# Minibinder variants against an Inovirus Gp2 family protein

The target is an Inovirus Gp2 family protein from Gammaproteobacteria.

Target sequence: MVSLDGMMLSINADERRGCYLEVLAALKQQMDAMLSHYARVLFVRLDIRQHEYSGDNAAMSDFCRKMKKRLGRQYKTSRIAYLWVRELEKAKKQHYHLILMLDGHKVRHPSKVIQMAEEIAAGWDWPRPYTPKNCYYMLERGKPEIYAQAFERGSYLAKERGKGYKAATANNYGRSVIRPCINQGGIRYGEV

Starting binder sequence: MKKKFDPKLGDALFDLMDLVYEYRNTDKKKYKKVKKILKKTVKENSEYIPERAKEFYFKLISQ

Backbone model:
């Protein structure tokens, strides 16, 4: 359990050990920002791999940019949130745990999101993206149980990576900067 | 020597695919025109395109 913005949230980690609070805060901030704009938000988990080691995250940034461009064109929506965390596999190649969040009224199923990820990976000659179990949630205002499940699922991204590959590299994650739709009347998402 | 896929070619092909998706239901003349451009581009660059990617392009071209 962690406390963020006065909410107690379950995390998938040994208590306090091995979690990056910065990543958990980024996840919550982007979930809340999306729900401030949309009553329903589709939350999708994907794993993206690359064939060759890279010392930076430029290719992943390009992937996210291309995904946002294509999804925006397909669904006529521009506000798309993301969060990714980089890990090195045993084979010394990076893979990325990615969360995408989209307007749930326009994107009701993850199937085309997954297809577009697969198309981009194929066109760049990357391994096929992996879709883990429970790969999506439809977040809704007023349904804190679904929010908590998605946050707990997403807390895996904040988990301490394998020890041999978690050296002091500064940029282990990337995030969108969707700003919340702030109402002066104090509209906030989530139950207290 | 191995031939490497150029990301700029990949981006151009994705833009063409997206135009095919868009015009398929909105403008039959542009749909047919963009499909021909996609087909020509894939054919002319076939040796630089990964085989898995060609499966997606050929599916759209054949419709």

The structures and binding effects described here may be plausible, but all are computed and none is measured.

## 1. Asparagine at position 17

Asparagine in place of Met17, in the binder's first helix, is strongly disfavored by the calculation. Methionine lies against target Glu119, whereas the variant has no reliably modelled binding position. Asparagine is shorter and more polar, and probably cannot supply the same packing.

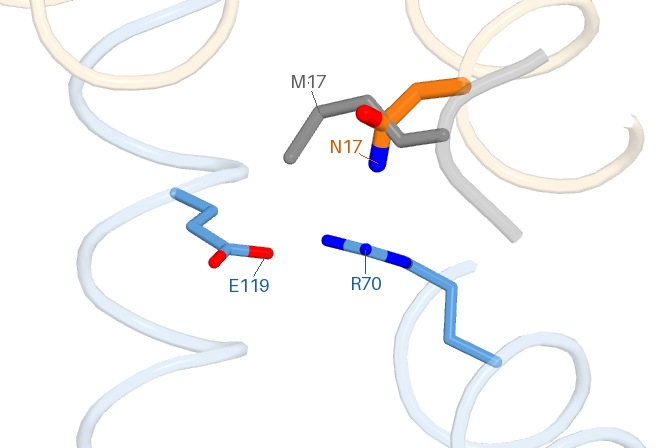
Binder Met17 (old side chain, gray) and asparagine (new, orange), with target Arg70 and Glu119 in blue. The close-ups each come from a single predicted structure, whose polar contacts are dashed; only those that persist from model to model count as bonds in the text.

## 2. Tyrosine at position 11

Tyrosine in place of Asp11, also in the binder's first helix, is expected to hurt badly. Aspartate forms a salt bridge with target Lys66, and with tyrosine the binder's placement becomes uncertain. Losing the negative charge is a likely cause, though the ring's bulk may contribute.

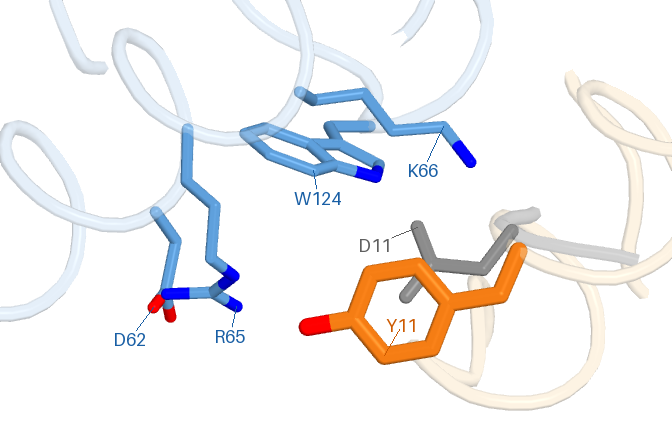
Tyrosine in place of binder Asp11, overlaid on the earlier pose beside target Asp62, Arg65, Lys66 and Trp124.

## 3. Glutamate at position 15

With glutamate in place of Asp15 in the binder's first helix, the prediction is essentially unchanged. Aspartate pairs with target Lys66 and Lys69, while the longer glutamate pairs with target Arg73. One charge partnership appears to compensate for the other, and Asp15 stays.

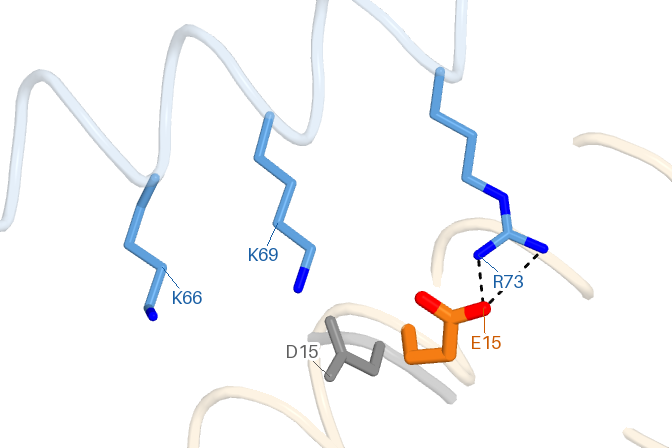
Glutamate in place of binder Asp15, with target Lys66, Lys69 and Arg73.

## 4. Glutamine at position 18

Glutamine in place of Asp18 is heavily disfavored. From the binder's first helix, aspartate rests against target Arg70 and Arg73 and forms a salt bridge with Arg70. The variant yields no trustworthy complex, which suggests that a neutral amide is a poor substitute for an acid beside these arginines.

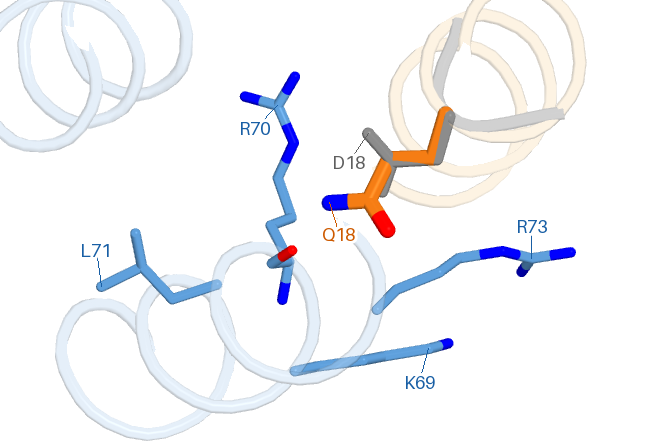
Glutamine in place of binder Asp18, overlaid on the earlier pose near target Lys69, Arg70 and Arg73.

## 5. Methionine at position 15

Methionine in place of binder Asp15 is expected neither to help nor to hurt, and is not kept. The salt bridges to target Lys66 and Lys69 give way to a glancing contact with Arg73, and binder Phe14 loses contact with target Gly123. Despite the basic surroundings, the charge at position 15 seems dispensable.

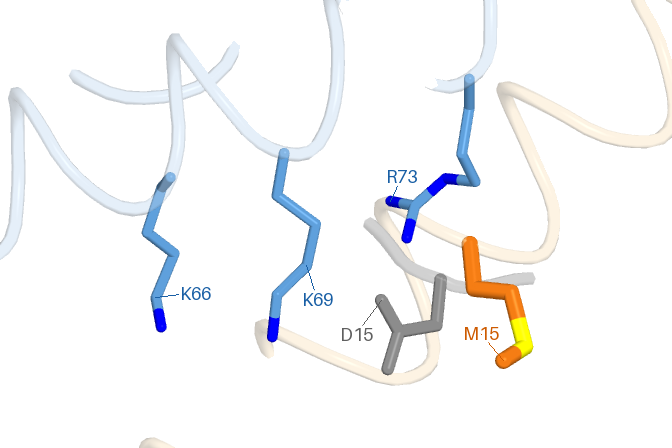
Methionine in place of binder Asp15, with target Lys66, Lys69 and Arg73.

## 6. Phenylalanine at position 52

In the binder's third helix, phenylalanine in place of Arg52 is strongly disfavored. Arginine packs against target Ala122 and Arg128, despite the latter's like charge, and hydrogen-bonds to the backbone of target Trp126. The variant cannot be placed with confidence, perhaps because phenylalanine has no way to donate that bond.

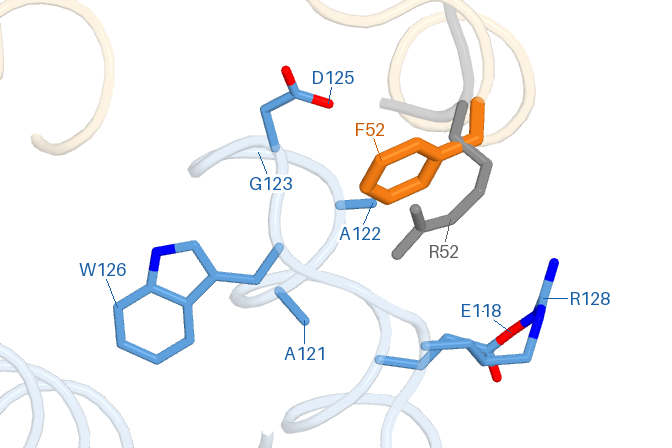
Phenylalanine in place of binder Arg52, overlaid on the earlier pose near target Glu118, Ala122, Trp126 and Arg128.

## 7. Proline at position 5

Proline in place of Phe5, in the loop before the binder's first helix, is strongly favored by the calculation. Phenylalanine leans on target Trp124, whereas proline only grazes target Asp125, so the contacts do not explain the gain. Proline restricts the backbone and may steady the approach to the helix. This variant succeeds the starting sequence as the best design so far.

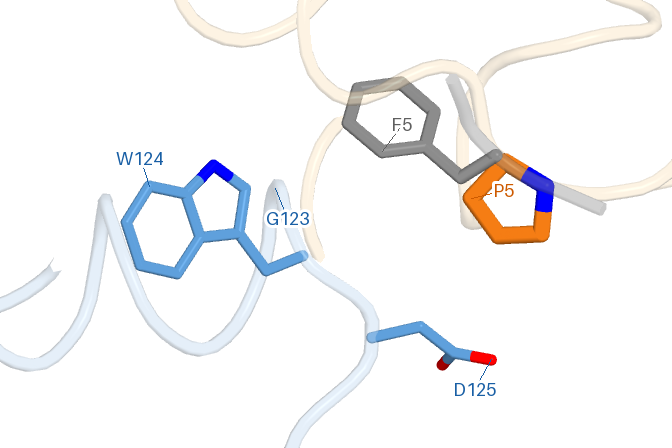
Proline in place of binder Phe5, with target Gly123, Trp124 and Asp125.

## 8. Glutamate at position 18

Glutamate in place of binder Asp18 is expected to hurt. In the best design so far, aspartate both packs against and forms salt bridges with target Arg70 and Arg73. Glutamate keeps the bridges but loses the packing against Arg73.

Elsewhere, binder Phe14 parts from target Glu119 and Trp124, and binder Asp15 loses the bridge it now makes to target Arg73. New contacts, from binder Tyr21 to target Arg70 and binder Arg52 to target Glu118, do not compensate. The longer acid may nudge the helix out of its seat.

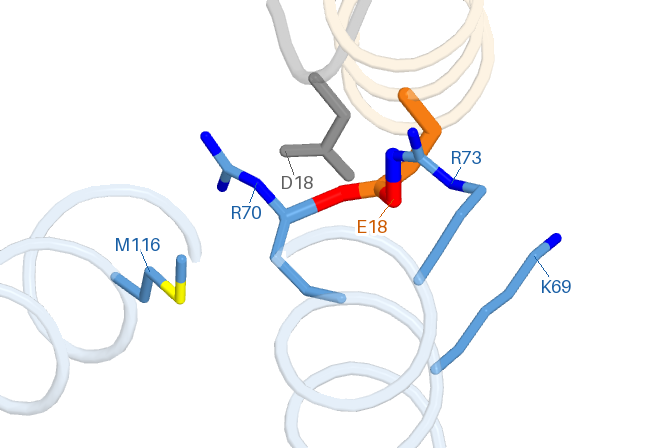
Glutamate in place of binder Asp18, with target Lys69, Arg70, Arg73 and Met116.

## 9. Aspartate at position 14

Aspartate in place of Phe14, in the binder's first helix, is sharply disfavored. The ring nestles among target Lys66, Arg70, Glu119, Ile120, Gly123 and Trp124, and no dependable arrangement emerges with aspartate. Although some of these neighbors are charged, their carbon chains probably help line a nonpolar pocket that a small acid cannot fill.

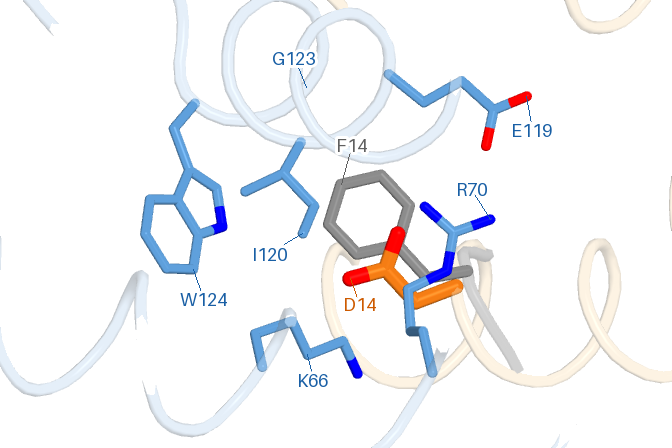
Aspartate in place of binder Phe14, overlaid on the earlier pose among target Lys66, Arg70, Ile120 and Trp124.

## 10. Valine at position 11

Valine in place of binder Asp11 is expected to hurt greatly. It trades the salt bridge with target Lys66 for packing against target Trp124. Since compact valine and bulky tyrosine both fare poorly, the missing charge is a likelier explanation than size.

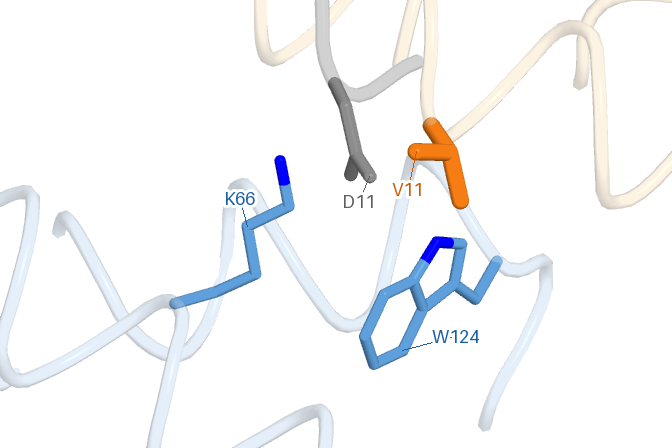
Valine in place of binder Asp11, with target Lys66 and Trp124.

## 11. Leucine at position 56

With leucine in place of Phe56 in the binder's third helix, the design is strongly disfavored. Phenylalanine spans target Glu118, Glu119 and Ala122, but leucine reaches only Glu119, and binder Phe14 also loses contact with target Lys66. Leucine seems to give up coverage without offering a polar interaction in return.

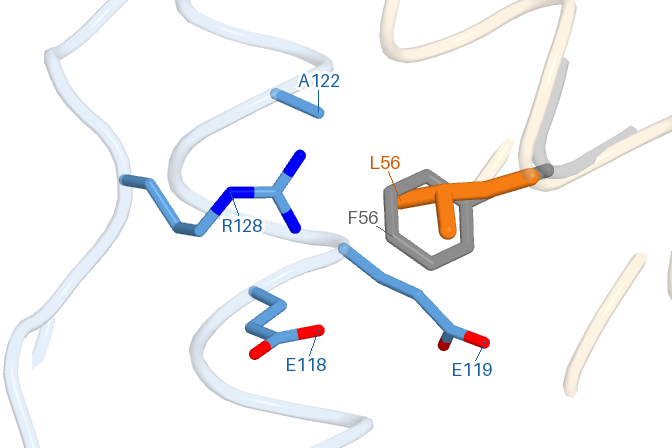
Leucine in place of binder Phe56, with target Glu118, Glu119, Ala122 and Arg128.

## 12. Glutamine at position 56

Glutamine in place of binder Phe56 is expected to help. It still packs against target Glu119 and, although it leaves Ala122, now hydrogen-bonds to Glu118. Binder Arg52 also gains a salt bridge with target Glu118. An amide plausibly suits this acidic patch better than a nonpolar ring does, and Gln56 joins Pro5 in the best design so far.

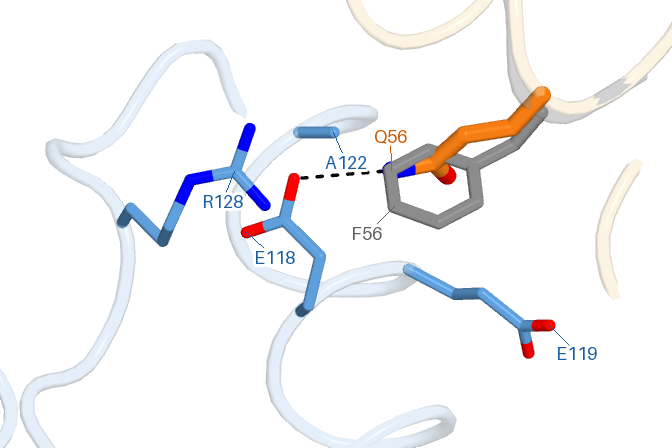
Glutamine in place of binder Phe56, with target Glu118, Glu119, Ala122 and Arg128.

## 13. Tryptophan at position 21

Tryptophan in place of Tyr21, in the binder's first helix, is disfavored by the calculation. Tyrosine hydrogen-bonds to target Gln115 and Glu119 and lies against the latter. Tryptophan keeps the bond to Glu119 and spreads over target Gln74, Lys112, Gln115 and Met116, while binder Gln56 and Lys59 gain hydrogen bonds to target Gln115.

Binder Phe14, however, loses contact with target Arg70. The larger ring may win its extra contacts at the expense of the central fit.

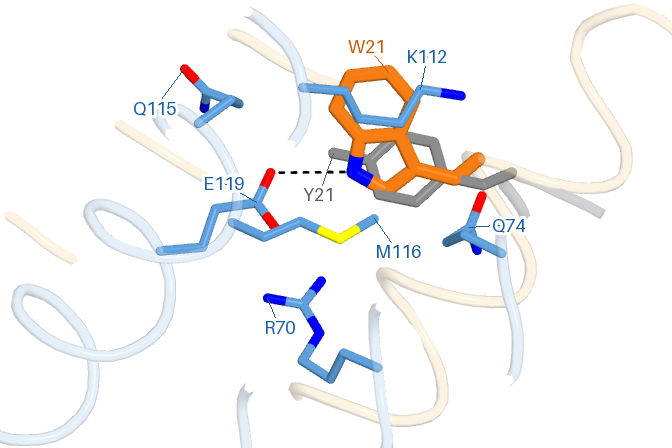
Tryptophan in place of binder Tyr21, with target Arg70, Gln74, Lys112, Gln115, Met116 and Glu119.

## 14. Arginine at position 21

Arginine in place of binder Tyr21 makes little difference to the calculation, so tyrosine stays. A salt bridge with target Glu119 replaces tyrosine's hydrogen bonds, but the new positive charge sits near target Arg70. Binder Asp18 stops packing against target Arg73, and binder Arg24 is no longer close to the like-charged target Lys112. The gains and losses appear to cancel.

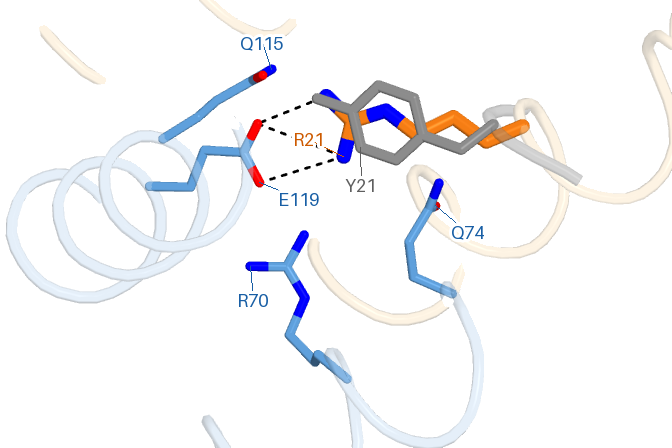
Arginine in place of binder Tyr21, with target Arg70, Gln74, Gln115 and Glu119.

## 15. Methionine at position 56

Methionine in place of binder Gln56 is expected to hurt. It lies along target Glu119 and Ala122 but lacks glutamine's hydrogen bond to Glu118. Binder Arg52 loses its bridge to that glutamate too, though it also escapes the nearby charge of target Arg128. As with leucine, failure to engage Glu118 is a plausible cause.

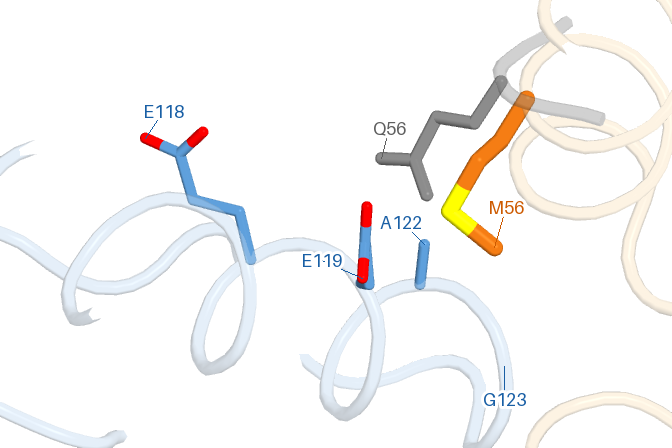
Methionine in place of binder Gln56, with target Glu118, Glu119, Ala122 and Gly123.

## 16. Isoleucine at position 10

Isoleucine in place of Gly10, in the binder's first helix, is favored. Glycine makes no consistent contact with the target, whereas isoleucine settles against target Gly123. Binder Arg24 also ceases to sit near target Lys112. Added packing and a helix less flexible than with glycine could both contribute. Ile10 is carried forward with Pro5 and Gln56.

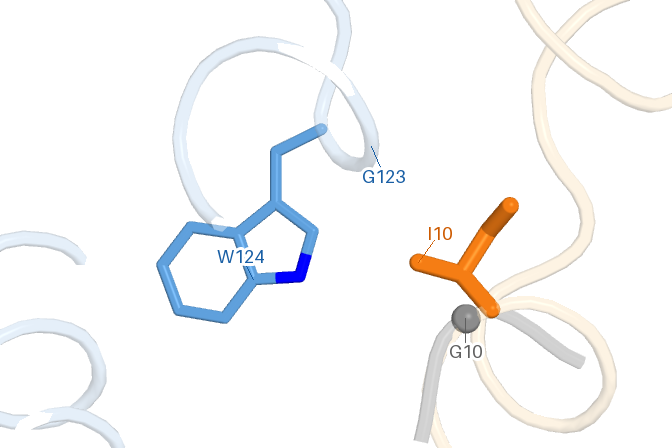
Isoleucine in place of binder Gly10, with target Gly123 and Trp124.

## 17. Asparagine at position 14

Asparagine in place of binder Phe14 is expected to hurt severely. The ring contacts target Lys66, Arg70, Glu119, Ile120 and Trp124, of which asparagine retains only Arg70. Because asparagine is neutral, this suggests that lost packing, and not just added charge, also lies behind the aspartate result.

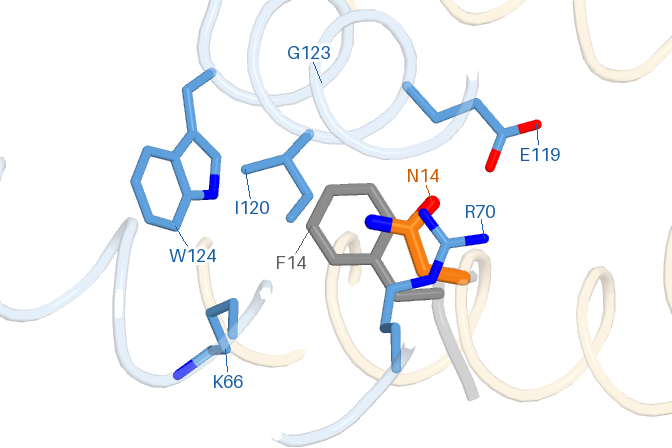
Asparagine in place of binder Phe14, with target Lys66, Arg70, Glu119, Ile120 and Trp124.

## 18. Tyrosine at position 14

Tyrosine in place of binder Phe14 is strongly disfavored by the calculation. Phenylalanine fits beside target Ile120 and Trp124, yet adding just a hydroxyl leaves the binding mode unresolved. The pocket may lack either room for that group or a hydrogen-bond partner for it.

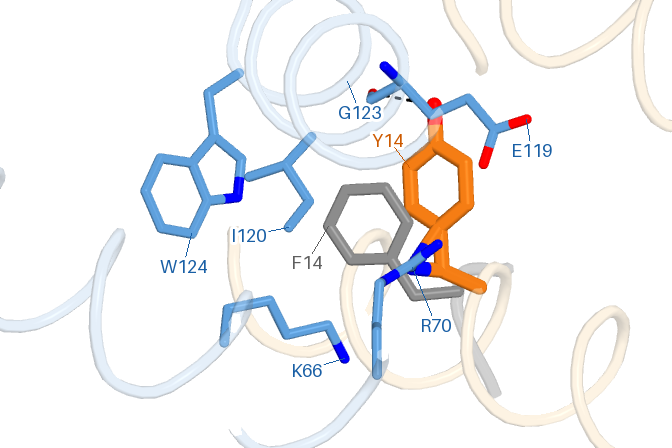
Tyrosine in place of binder Phe14, overlaid on the earlier pose among target Lys66, Arg70, Ile120 and Trp124.

## The resulting design

The best design overall is variant 16, which has proline in place of Phe5, isoleucine in place of Gly10 and glutamine in place of Phe56. The calculation strongly favors it over the starting binder and models its interface with confidence.

Final binder sequence: MKKKPDPKLIDALFDLMDLVYEYRNTDKKKYKKVKKILKKTVKENSEYIPERAKEQYFKLISQ

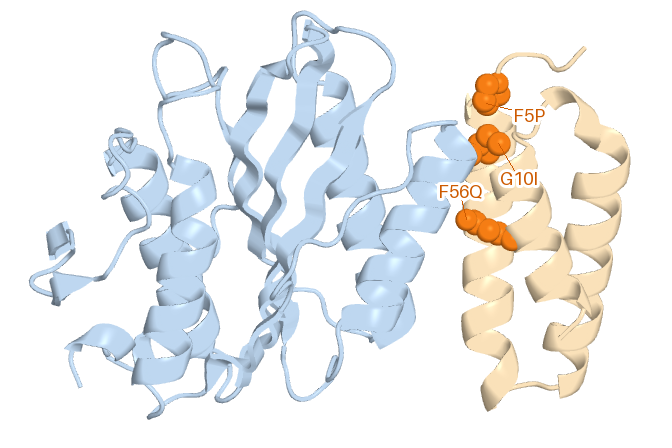
The whole final complex, with the target pale blue, the binder pale orange and the side chains that differ from the start as orange spheres.

## What this target wants from a binder

The predictions favor a first helix with phenylalanine at binder position 14, seated against target Ile120 and Trp124 and flanked by acids. Binder Asp11 pairs with target Lys66, and binder Asp18 with target Arg70 and Arg73. Methionine is preferred to asparagine at position 17, against target Glu119. Position 21 can engage that same glutamate with either tyrosine or arginine, and position 15 accepts aspartate, glutamate or methionine.

On the binder's third helix, the predictions favor long hydrogen-bond donors: Arg52 for the backbone of target Trp126, and both Arg52 and Gln56 for target Glu118. Nearer the binder's amino terminus, they favor proline at position 5 and isoleucine at position 10, the latter covering target Gly123.

The replacements to avoid, by these calculations, are small polar residues or even tyrosine at position 14, neutral residues at 11 or 18, a longer acid at 18, tryptophan at 21, phenylalanine at 52, and leucine or methionine at 56. Neither chemical similarity nor a broader set of contacts is enough to make a replacement favorable, so each is best weighed by how well it preserves the fit of binder Phe14 and the polar pairings around it.